# Side-chain choices for a nanobody against HPr

The target, phosphocarrier protein HPr: MLRAALLTIQTAQNIVIVQEVVVKNQAGLHTRPAAAVVKLASRFKSDFFIEMQGVVINAKSIIGVMSLAAPKGTKLTLKLDGEDADEAARQLVEFFEQGFGEQ

The starting nanobody: EVQVVESGGGLVQPGGSLRLSCAASGFSSGSYIDIIGWYRQAPGNQHERVAIIFRSGDTFYPDSVKGRFTISRDNAKNTGYLQMNSLKSEDTAVYYCATVIWTPGGRAYRYWGQGTQVTVSS

Predicted starting complex, target first:
């Protein structure tokens, strides 16, 4: 059992997706888009972290995302780790690129 | 070829401490270790991540080990450490180190060690 579990872990998805995005909406990553980012990310099994200016937060935590206080123009690095990381990254990057559906 | 080697496992009494080490080598000069993680597989359980540390120094722990386990890293030595204090019988498991190594091209790859046994028993 333990040997089988080890083999599963060693053959699982081992690629971590690293993508840069820029905050595009006028109000920045305030409460509404922060909650939406967490909600979207929570649909995926992958771990999700955001790095901003040398600080890393857990992006599946509303408190984590809110702590960034990222205004318009801020460059963020998204890091996604898990079996569905490619699709998670595609949807999250698109959400950032659309300015969270805000002006 | 990338190699990840754990050490420091063993038998310890409840309340005791152990320090695990994780050394990575064999990656190209344009690459670096982004994330070092410790995982464990306890008897009868799915594996769980017990600590991660980013190159930035930021760390994350699940509630089961928070306050008892401390992950650290020495970037000059490409080595990570897991200090395990106040050990309990439920901490008995095989512990695996994983290193996520960023390479030019915008993707990072995780490499696993072969595991080290930690047994907490009277």
């Amino acid at each position: 059992m333990l040997r089988a579990a080890l083999l599963t872990i060693q053959t699982a998805q081992n690629i971590v997706i690293v993508q840069e995005v820029v905050v595009k909406n006028q109000a920045g990553l305030h409460t509404r888009p922060a909650a939406a980012v967490v909600k979207l990310a929570s649909r995926f099994k992958s771990d999700f972290f955001i790095e901003m200016q040398g600080v890393v937060i857990n992006a599946k935590s509303i408190i984590g995302v809110m702590s960034l206080a990222a205004p318009k123009g801020t460059k963020l690095t998204l890091k996604l780790d898990g079996e569905d990381a490619d699709e998670a990254a595609r949807q999250l990057v698109e959400f950032f690129e659309q300015g969270f559906g805000e002006q | 070829e990338v190699q990840v080697v754990e050490s420091g496992g063993g038998l310890v009494q409840p309340g005791g401490s152990l320090r695990l080490s994780c050394a990575a080598s064999g990656f190209s000069s344009g690459s670096y270790i982004d994330i070092i993680g410790w995982y464990r597989q306890a008897p009868g359980n799915q594996h769980e991540r017990v600590a991660i540390i980013f190159r930035s120094g930021d760390t994350f722990y699940p509630d089961s080990v928070k306050g008892r386990f401390t992950i650290s890293r020495d970037n000059a030595k490409n080595t990570g450490y897991l200090q395990m204090n106040s050990l309990k019988s439920e901490d008995t498991a095989v512990y695996y180190c994983a290193t996520v190594i960023w390479t030019p091209g915008g993707r990072a790859y995780r490499y696993w060690g072969q595991g080290t046994q930690v047994t907490v028993s009277s």

The site on HPr combined a helical stretch around Leu6 and Ile9 with strands bearing hydrophobic Val16, Phe49 and Val56 among charged residues. The nanobody's framework met the helix, its CDR2 loop covered HPr Phe49 and Val56, and its CDR3 loop ran along HPr residues 13 to 16. Numbering is sequential along each chain and follows no antibody scheme.

All structures and binding effects were computed rather than measured, and may be mistaken. Every mutation was in the nanobody, and each variant was compared with the parent sequence, the best design up to that point.

## CDR3 beside HPr Asp81

The prediction for Arg110Lys listed its effect on binding as strongly unfavorable. Arginine had formed a salt bridge with HPr Asp81 and hydrogen bonds to the backbone of HPr Gln13 and Asn14. Lysine kept the bridge but lost those bonds. The nanobody also lost the Arg107 salt bridge to HPr Asp86 and the Trp112 hydrogen bond to HPr Asn14, suggesting that charge alone could not hold this arrangement of the loop.

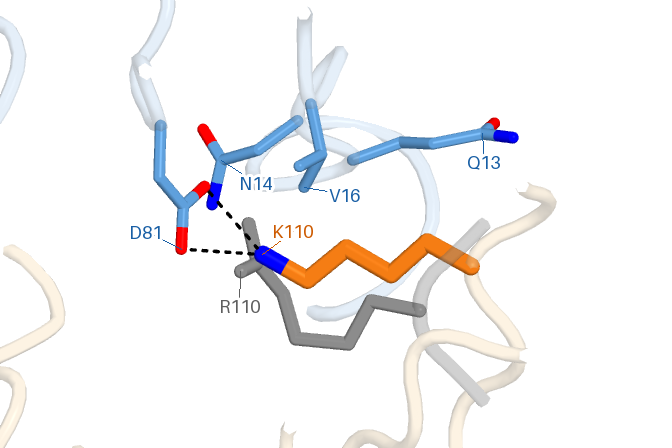
Arg110Lys near HPr Gln13, Asn14 and Asp81, with the old side chain gray, the new one orange and target residues blue. The close-ups each come from a single predicted structure, whose polar contacts are dashed; the text goes by what most predictions agree on, which may be fewer bonds.

Arg110Ser was worth a look, because it greatly impaired predicted binding. The variant could not be placed reliably on the target. Serine is short and uncharged, so it probably could not replace arginine's reach to HPr Asp81.

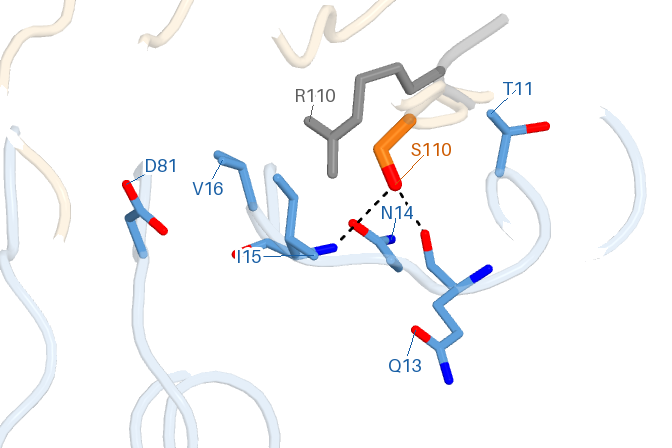
Arg110Ser beside HPr Gln13, Asn14, Val16 and Asp81.

## CDR2 and CDR3 against the strands

What Phe54Trp did, basically, was sharply reduce predicted binding. Phenylalanine had rested against HPr Phe49 and Val56, whereas the tryptophan variant had no dependable bound structure. The larger ring may have been a poor fit for that space.

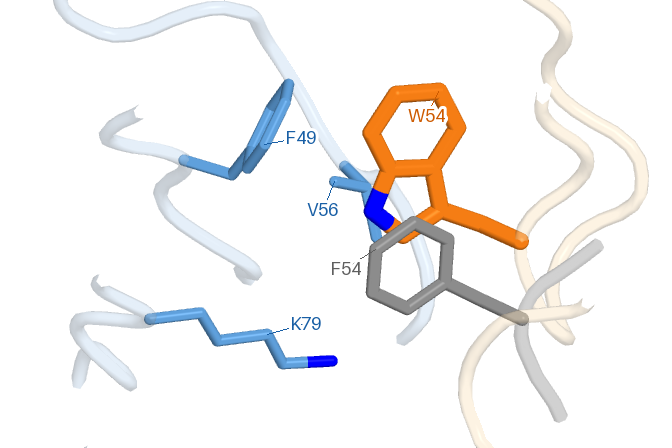
Phe54Trp with HPr Phe49, Val56 and Lys79.

For Phe54Asp + Ala108Val + Arg110Tyr, the computed effect on binding was very unfavorable. These mutations put a charge in place of a hydrophobic ring, added branching where Ala108 paired with the backbone of HPr Val16, and removed the charge facing HPr Asp81. The resulting complex was uncertain, and no single mutation could be blamed.

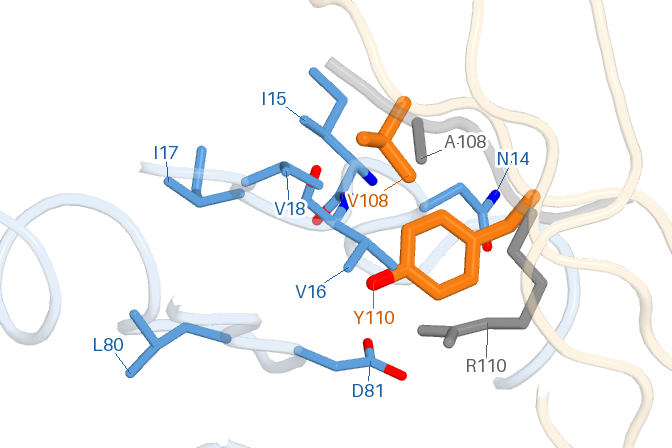
Arg110Tyr and Ala108Val, laid onto the parent's pose, near HPr Asn14, Val16, Val18 and Asp81.

Phe60Tyr deserved a look, because it severely weakened modelled binding. Phe60 had nestled among HPr Phe49, Val56, Ile57 and Asn58. Tyrosine adds only a hydroxyl, which may have lacked room or a polar partner, although the variant's placement was too doubtful to tell.

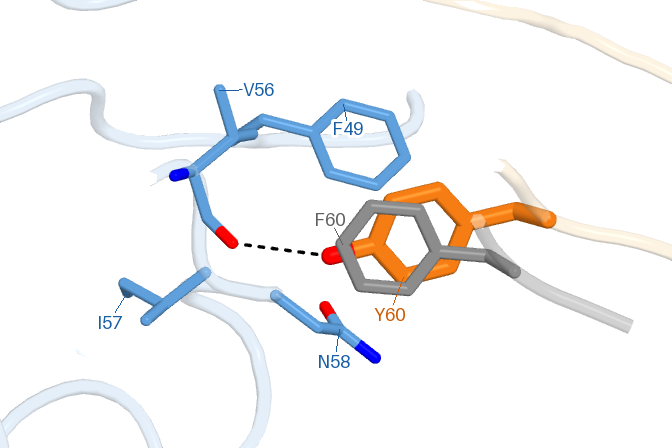
Phe60Tyr among HPr Phe49, Val56, Ile57 and Asn58.

In essence, Asp58Arg cut predicted binding steeply. Aspartate had lain against HPr Val56 and hydrogen-bonded to its backbone. No clear binding geometry emerged with arginine, whose long side chain was probably ill suited to such a close contact.

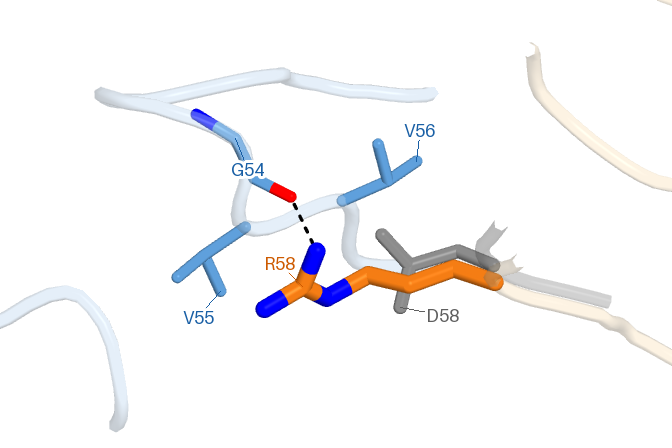
Asp58Arg beside HPr Gly54, Val55 and Val56.

The predicted effect of Arg107Leu on binding was strongly unfavorable. Arginine had touched HPr Ile15 and formed a salt bridge with HPr Asp86. Leucine cannot make that bridge, which may have mattered in this parent, but its own contacts could not be established.

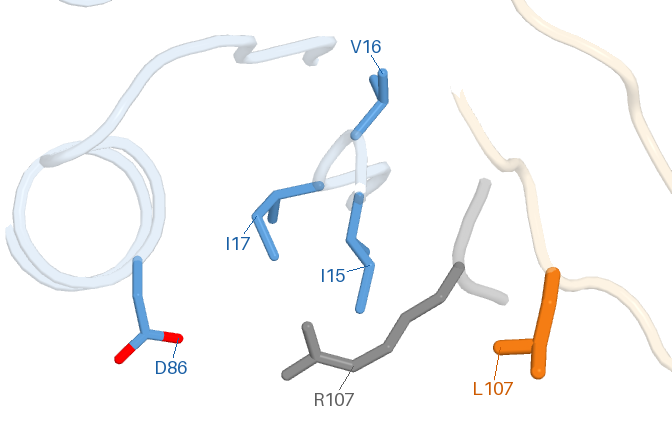
Arg107Leu near HPr Ile15 and Asp86.

Phe60Ile merited attention, because it greatly impaired computed binding. It left the nanobody without a convincing position on HPr. Isoleucine is hydrophobic but lacks a flat ring, and together with the tyrosine result this suggested that the surface around HPr Phe49 favored phenylalanine's particular shape.

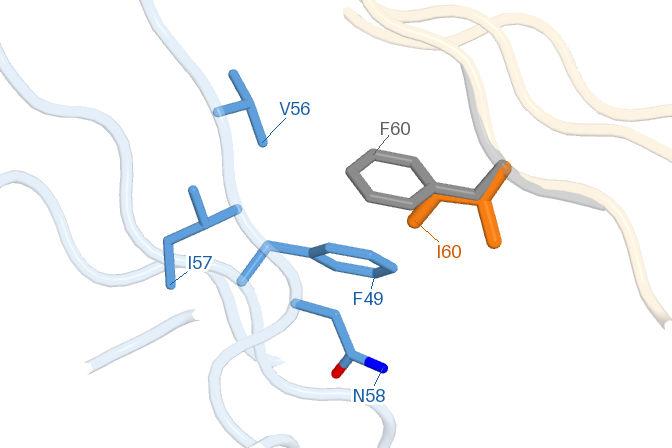
Phe60Ile, laid onto the parent's pose, with HPr Phe49, Val56, Ile57 and Asn58.

What Ser56Gly + Trp102Ile + Arg110Lys did was boost predicted binding, and this variant became the parent sequence. Glycine gave up serine's faint contact with HPr Gly54 and Val56, while isoleucine, like tryptophan, only grazed HPr Val18. Lys110 kept the salt bridge to HPr Asp81 and lay against HPr Val16, without arginine's bonds to the target backbone.

Elsewhere, Arg107 lost its contacts with HPr Ile15 and Asp86, Ala108 lost its backbone bond to HPr Val16, and the nanobody's Asp34 came close to the like charge of HPr Glu51. These contacts did not explain the gain. Since Arg110Lys alone had fared badly, its effect probably depended on one or both accompanying mutations.

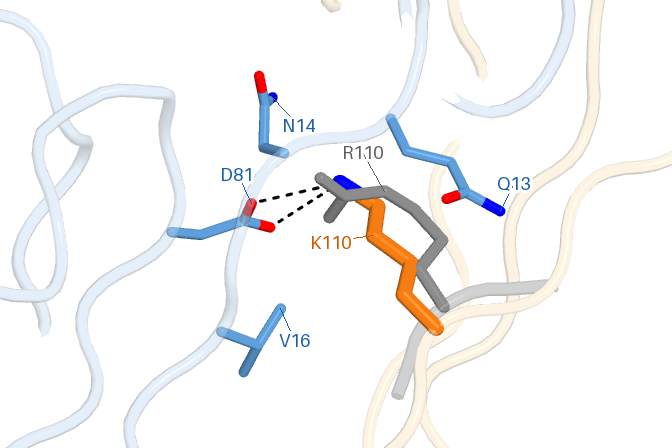
Arg110Lys in the triple variant, with HPr Gln13, Asn14, Val16 and Asp81.

For Phe60Tyr + Lys110Tyr + Tyr111Thr, the expected effect on binding was very unfavorable, and no trustworthy complex was obtained. Tyr111 had made no lasting target contact, but the other mutations altered the ring against HPr Phe49 and removed the charge paired with HPr Asp81. Phe60Tyr had been damaging alone, though its share here could not be separated.

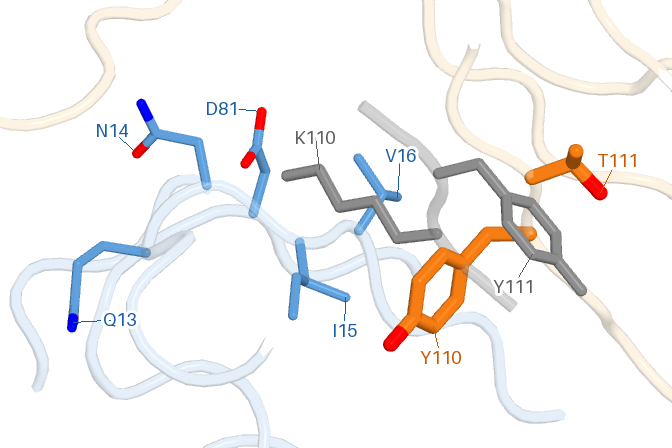
Lys110Tyr and Tyr111Thr near HPr Gln13, Asn14, Val16 and Asp81.

## Around HPr Lys79 and Phe49

Asp34Gln was worth examining, because it sharply lowered predicted binding. In CDR1, Asp34 had sat near HPr Glu51 while forming a salt bridge with HPr Lys79. Neutral glutamine would remove both repulsion and attraction. Its placement was uncertain, but the outcome suggested that the attraction mattered more.

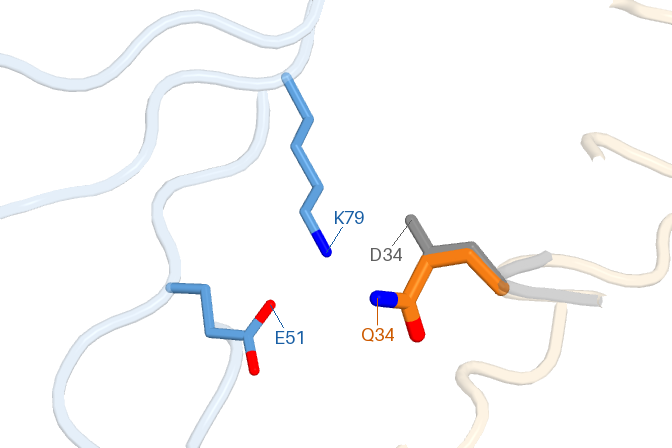
Asp34Gln, laid onto the parent's pose, with HPr Glu51 and Lys79.

Ile52Met basically left modelled binding as it was. Both side chains lay against HPr Phe49, so a flexible hydrophobic residue apparently served as well as a branched one. The parent sequence kept isoleucine.

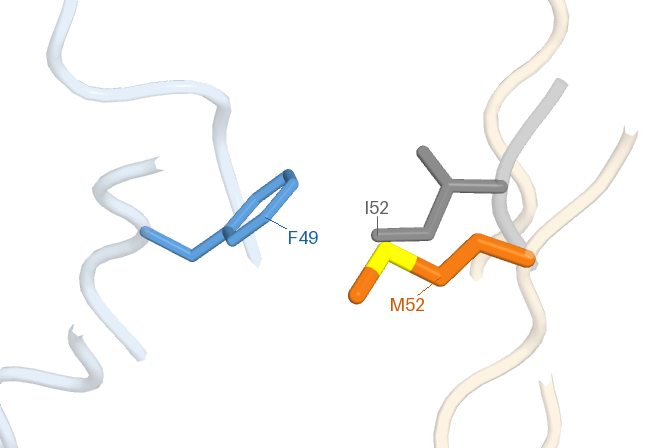
Ile52Met beside HPr Phe49.

## The loops near HPr Val56 and Gln13

The prediction for Gly56Ser + Asp58Thr + Lys110Arg gave its effect on binding as unfavorable. Ser56 again brushed HPr Gly54 and Val56, and Arg110 added hydrogen bonds to HPr Gln13 while retaining the salt bridge. Thr58 stayed against HPr Val56 but lost the bond to its backbone. That loss may have outweighed the additions, although no variant isolated it.

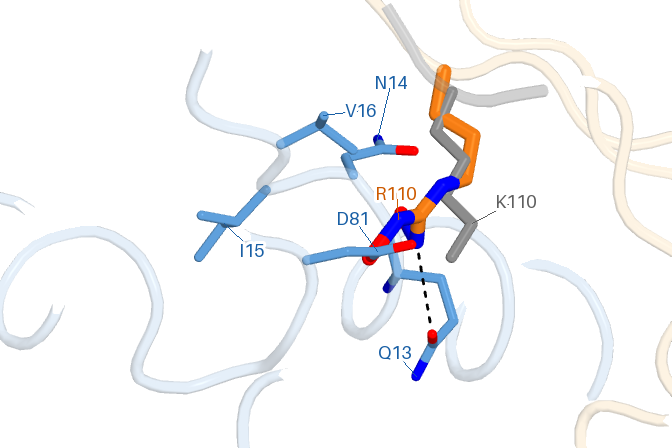
Lys110Arg with HPr Gln13, Asn14, Val16 and Asp81.

Asp58Ser was worth a look, because it improved predicted binding, and it was carried into the parent sequence. Serine preserved both the packing against HPr Val56 and the hydrogen bond to its backbone, so the contacts alone did not explain the gain. One possibility was that a small neutral group cost less to withdraw from water than a carboxylate.

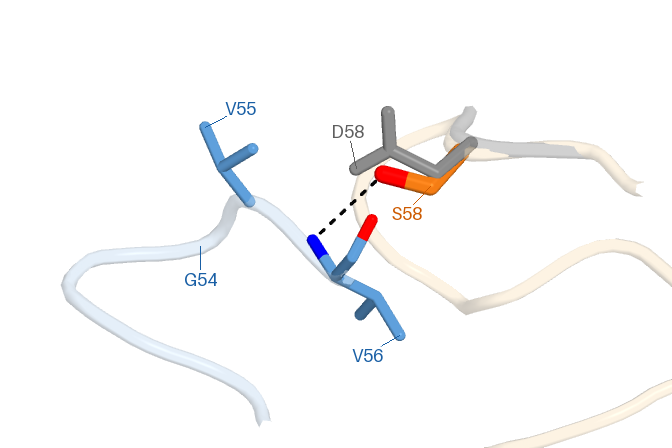
Asp58Ser beside HPr Gly54, Val55 and Val56.

What Tyr109Lys did was leave computed binding about where it stood. Tyr109 had touched HPr Ile15 in the starting design, but in this parent it had no persistent target contact, and lysine made none either. That probably explained the tolerance, and tyrosine was retained.

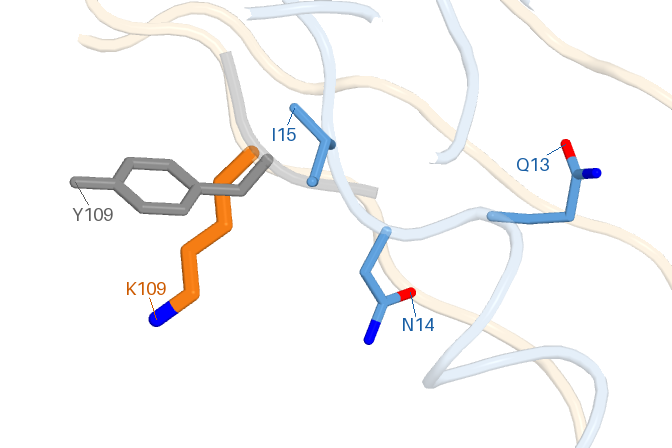
Tyr109Lys near HPr Gln13, Asn14 and Ile15.

## CDR1 and the contacts across the strands

The modelled effect of Ile35Ser on binding was favorable, and the mutation joined the parent sequence. Neither residue held a contact with the target. However, the nanobody's Arg49 now lay against HPr Phe49 and Ile102 against HPr Val18, while Ile52 drew back from HPr Phe49. The smaller side chain may have acted indirectly, letting nearby parts of the nanobody settle differently.

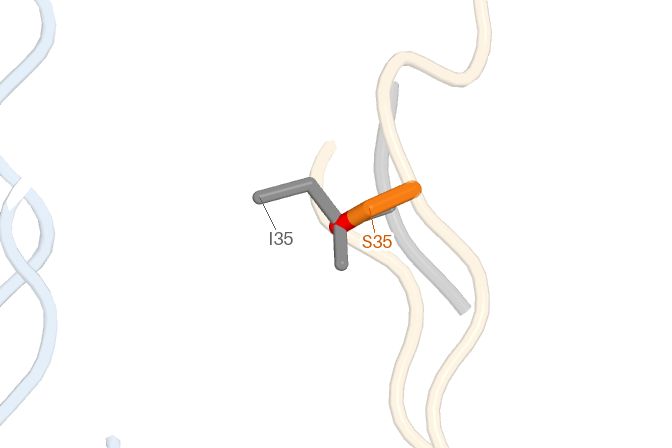
Ile35Ser, with no HPr residue close enough to be drawn.

Ile52Leu deserved a look, because it hardly moved predicted binding. Leucine restored packing against HPr Phe49, which isoleucine now only skimmed, but the nanobody's Arg49 lost its contact with that ring. The changes may have cancelled out, and Ile52 stayed.

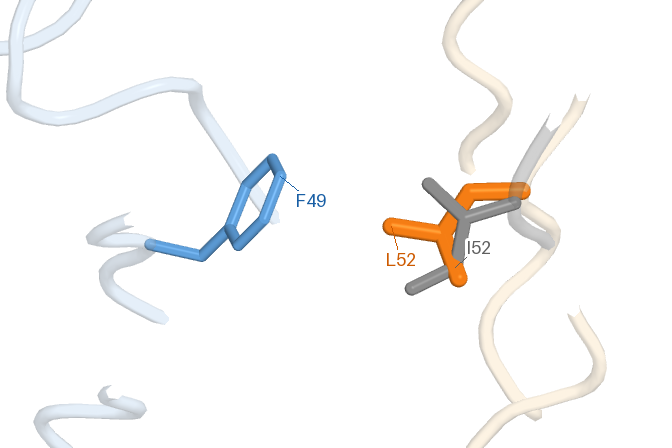
Ile52Leu beside HPr Phe49.

What Lys110Tyr did, basically, was reduce predicted binding. In this parent, lysine lay against HPr Gln13, Val16 and Asp81, with a hydrogen bond to the glutamine and a salt bridge to the aspartate. Tyrosine touched HPr Asn14, Val16 and Asp81, losing the glutamine contacts and replacing the bridge with a hydrogen bond. A neutral hydroxyl seemed a poorer partner for this acidic spot.

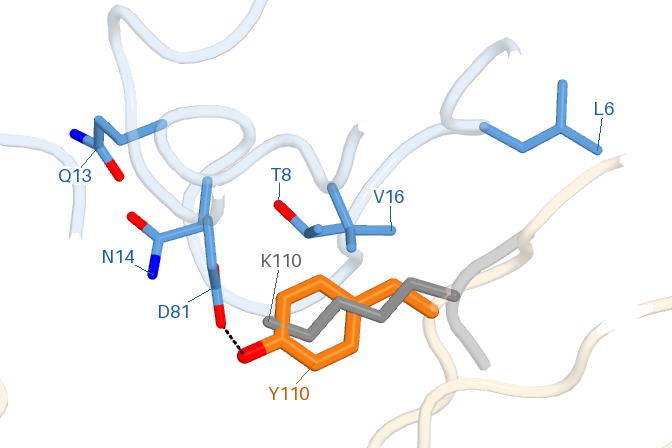
Lys110Tyr with HPr Gln13, Asn14, Val16 and Asp81.

For Ser58Leu, the computed effect on binding was strongly unfavorable. Leucine still touched HPr Val56 but had no hydroxyl to bond to its backbone. Arg49 gained packing against HPr Asp47, while Phe54 lost contact with HPr Lys79 and Ile102 with HPr Val18. The extra bulk and missing bond probably disturbed the wider interface.

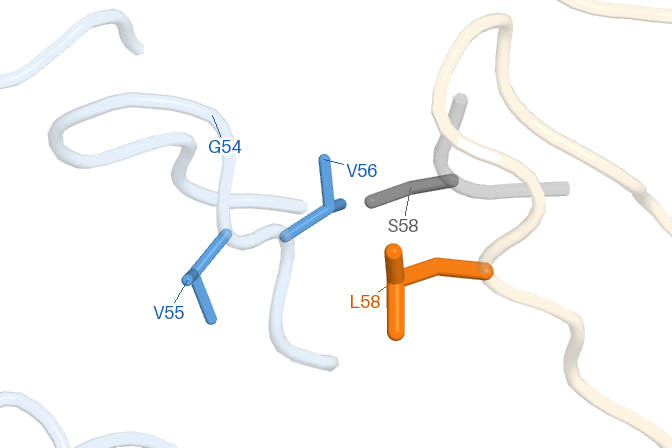
Ser58Leu beside HPr Gly54, Val55 and Val56.

## The whole interface

The best design carried Ile35Ser + Ser56Gly + Asp58Ser + Trp102Ile + Arg110Lys. It ranked far above the start in predicted binding, and its interface was modelled with confidence.

Its sequence: EVQVVESGGGLVQPGGSLRLSCAASGFSSGSYIDSIGWYRQAPGNQHERVAIIFRGGSTFYPDSVKGRFTISRDNAKNTGYLQMNSLKSEDTAVYYCATVIITPGGRAYKYWGQGTQVTVSS

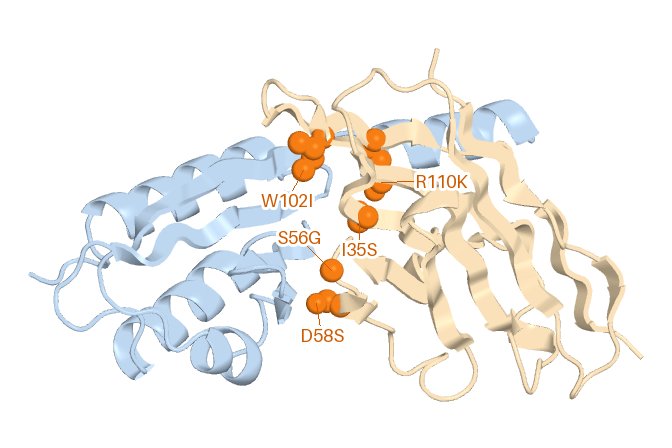
The final complex, with HPr pale blue, the nanobody pale orange and side chains that differ from the start as orange spheres.

The predictions favored a binder that covered HPr Phe49 and Val56 with phenylalanines at positions 54 and 60. Beside them, position 58 did best with a small polar residue that bonded to the backbone of HPr Val56, serine ranking above aspartate. Complementary charges accompanied this patch: Asp34 paired with HPr Lys79, Arg49 with HPr Asp47, and Lys110 with HPr Asp81. Position 110 favored a positive charge, though lysine entered successfully only alongside Gly56 and Ile102.

In the final model, the nanobody's Val100, Ile102 and Ala108 covered HPr Val16 and Val18. Framework residues Gln41, His47, Tyr96 and Trp112 met the helix, but were never varied. Position 52 tolerated other aliphatic side chains, position 109 tolerated lysine, and serine was preferred to isoleucine at position 35 despite having no steady contact of its own.

The predictions argued against enlarging or reshaping the phenylalanine rings, placing a bulky residue at position 58, or neutralizing positions 34 and 110. They also disfavored leucine at position 107, at least in the starting design, where arginine reached HPr Asp86.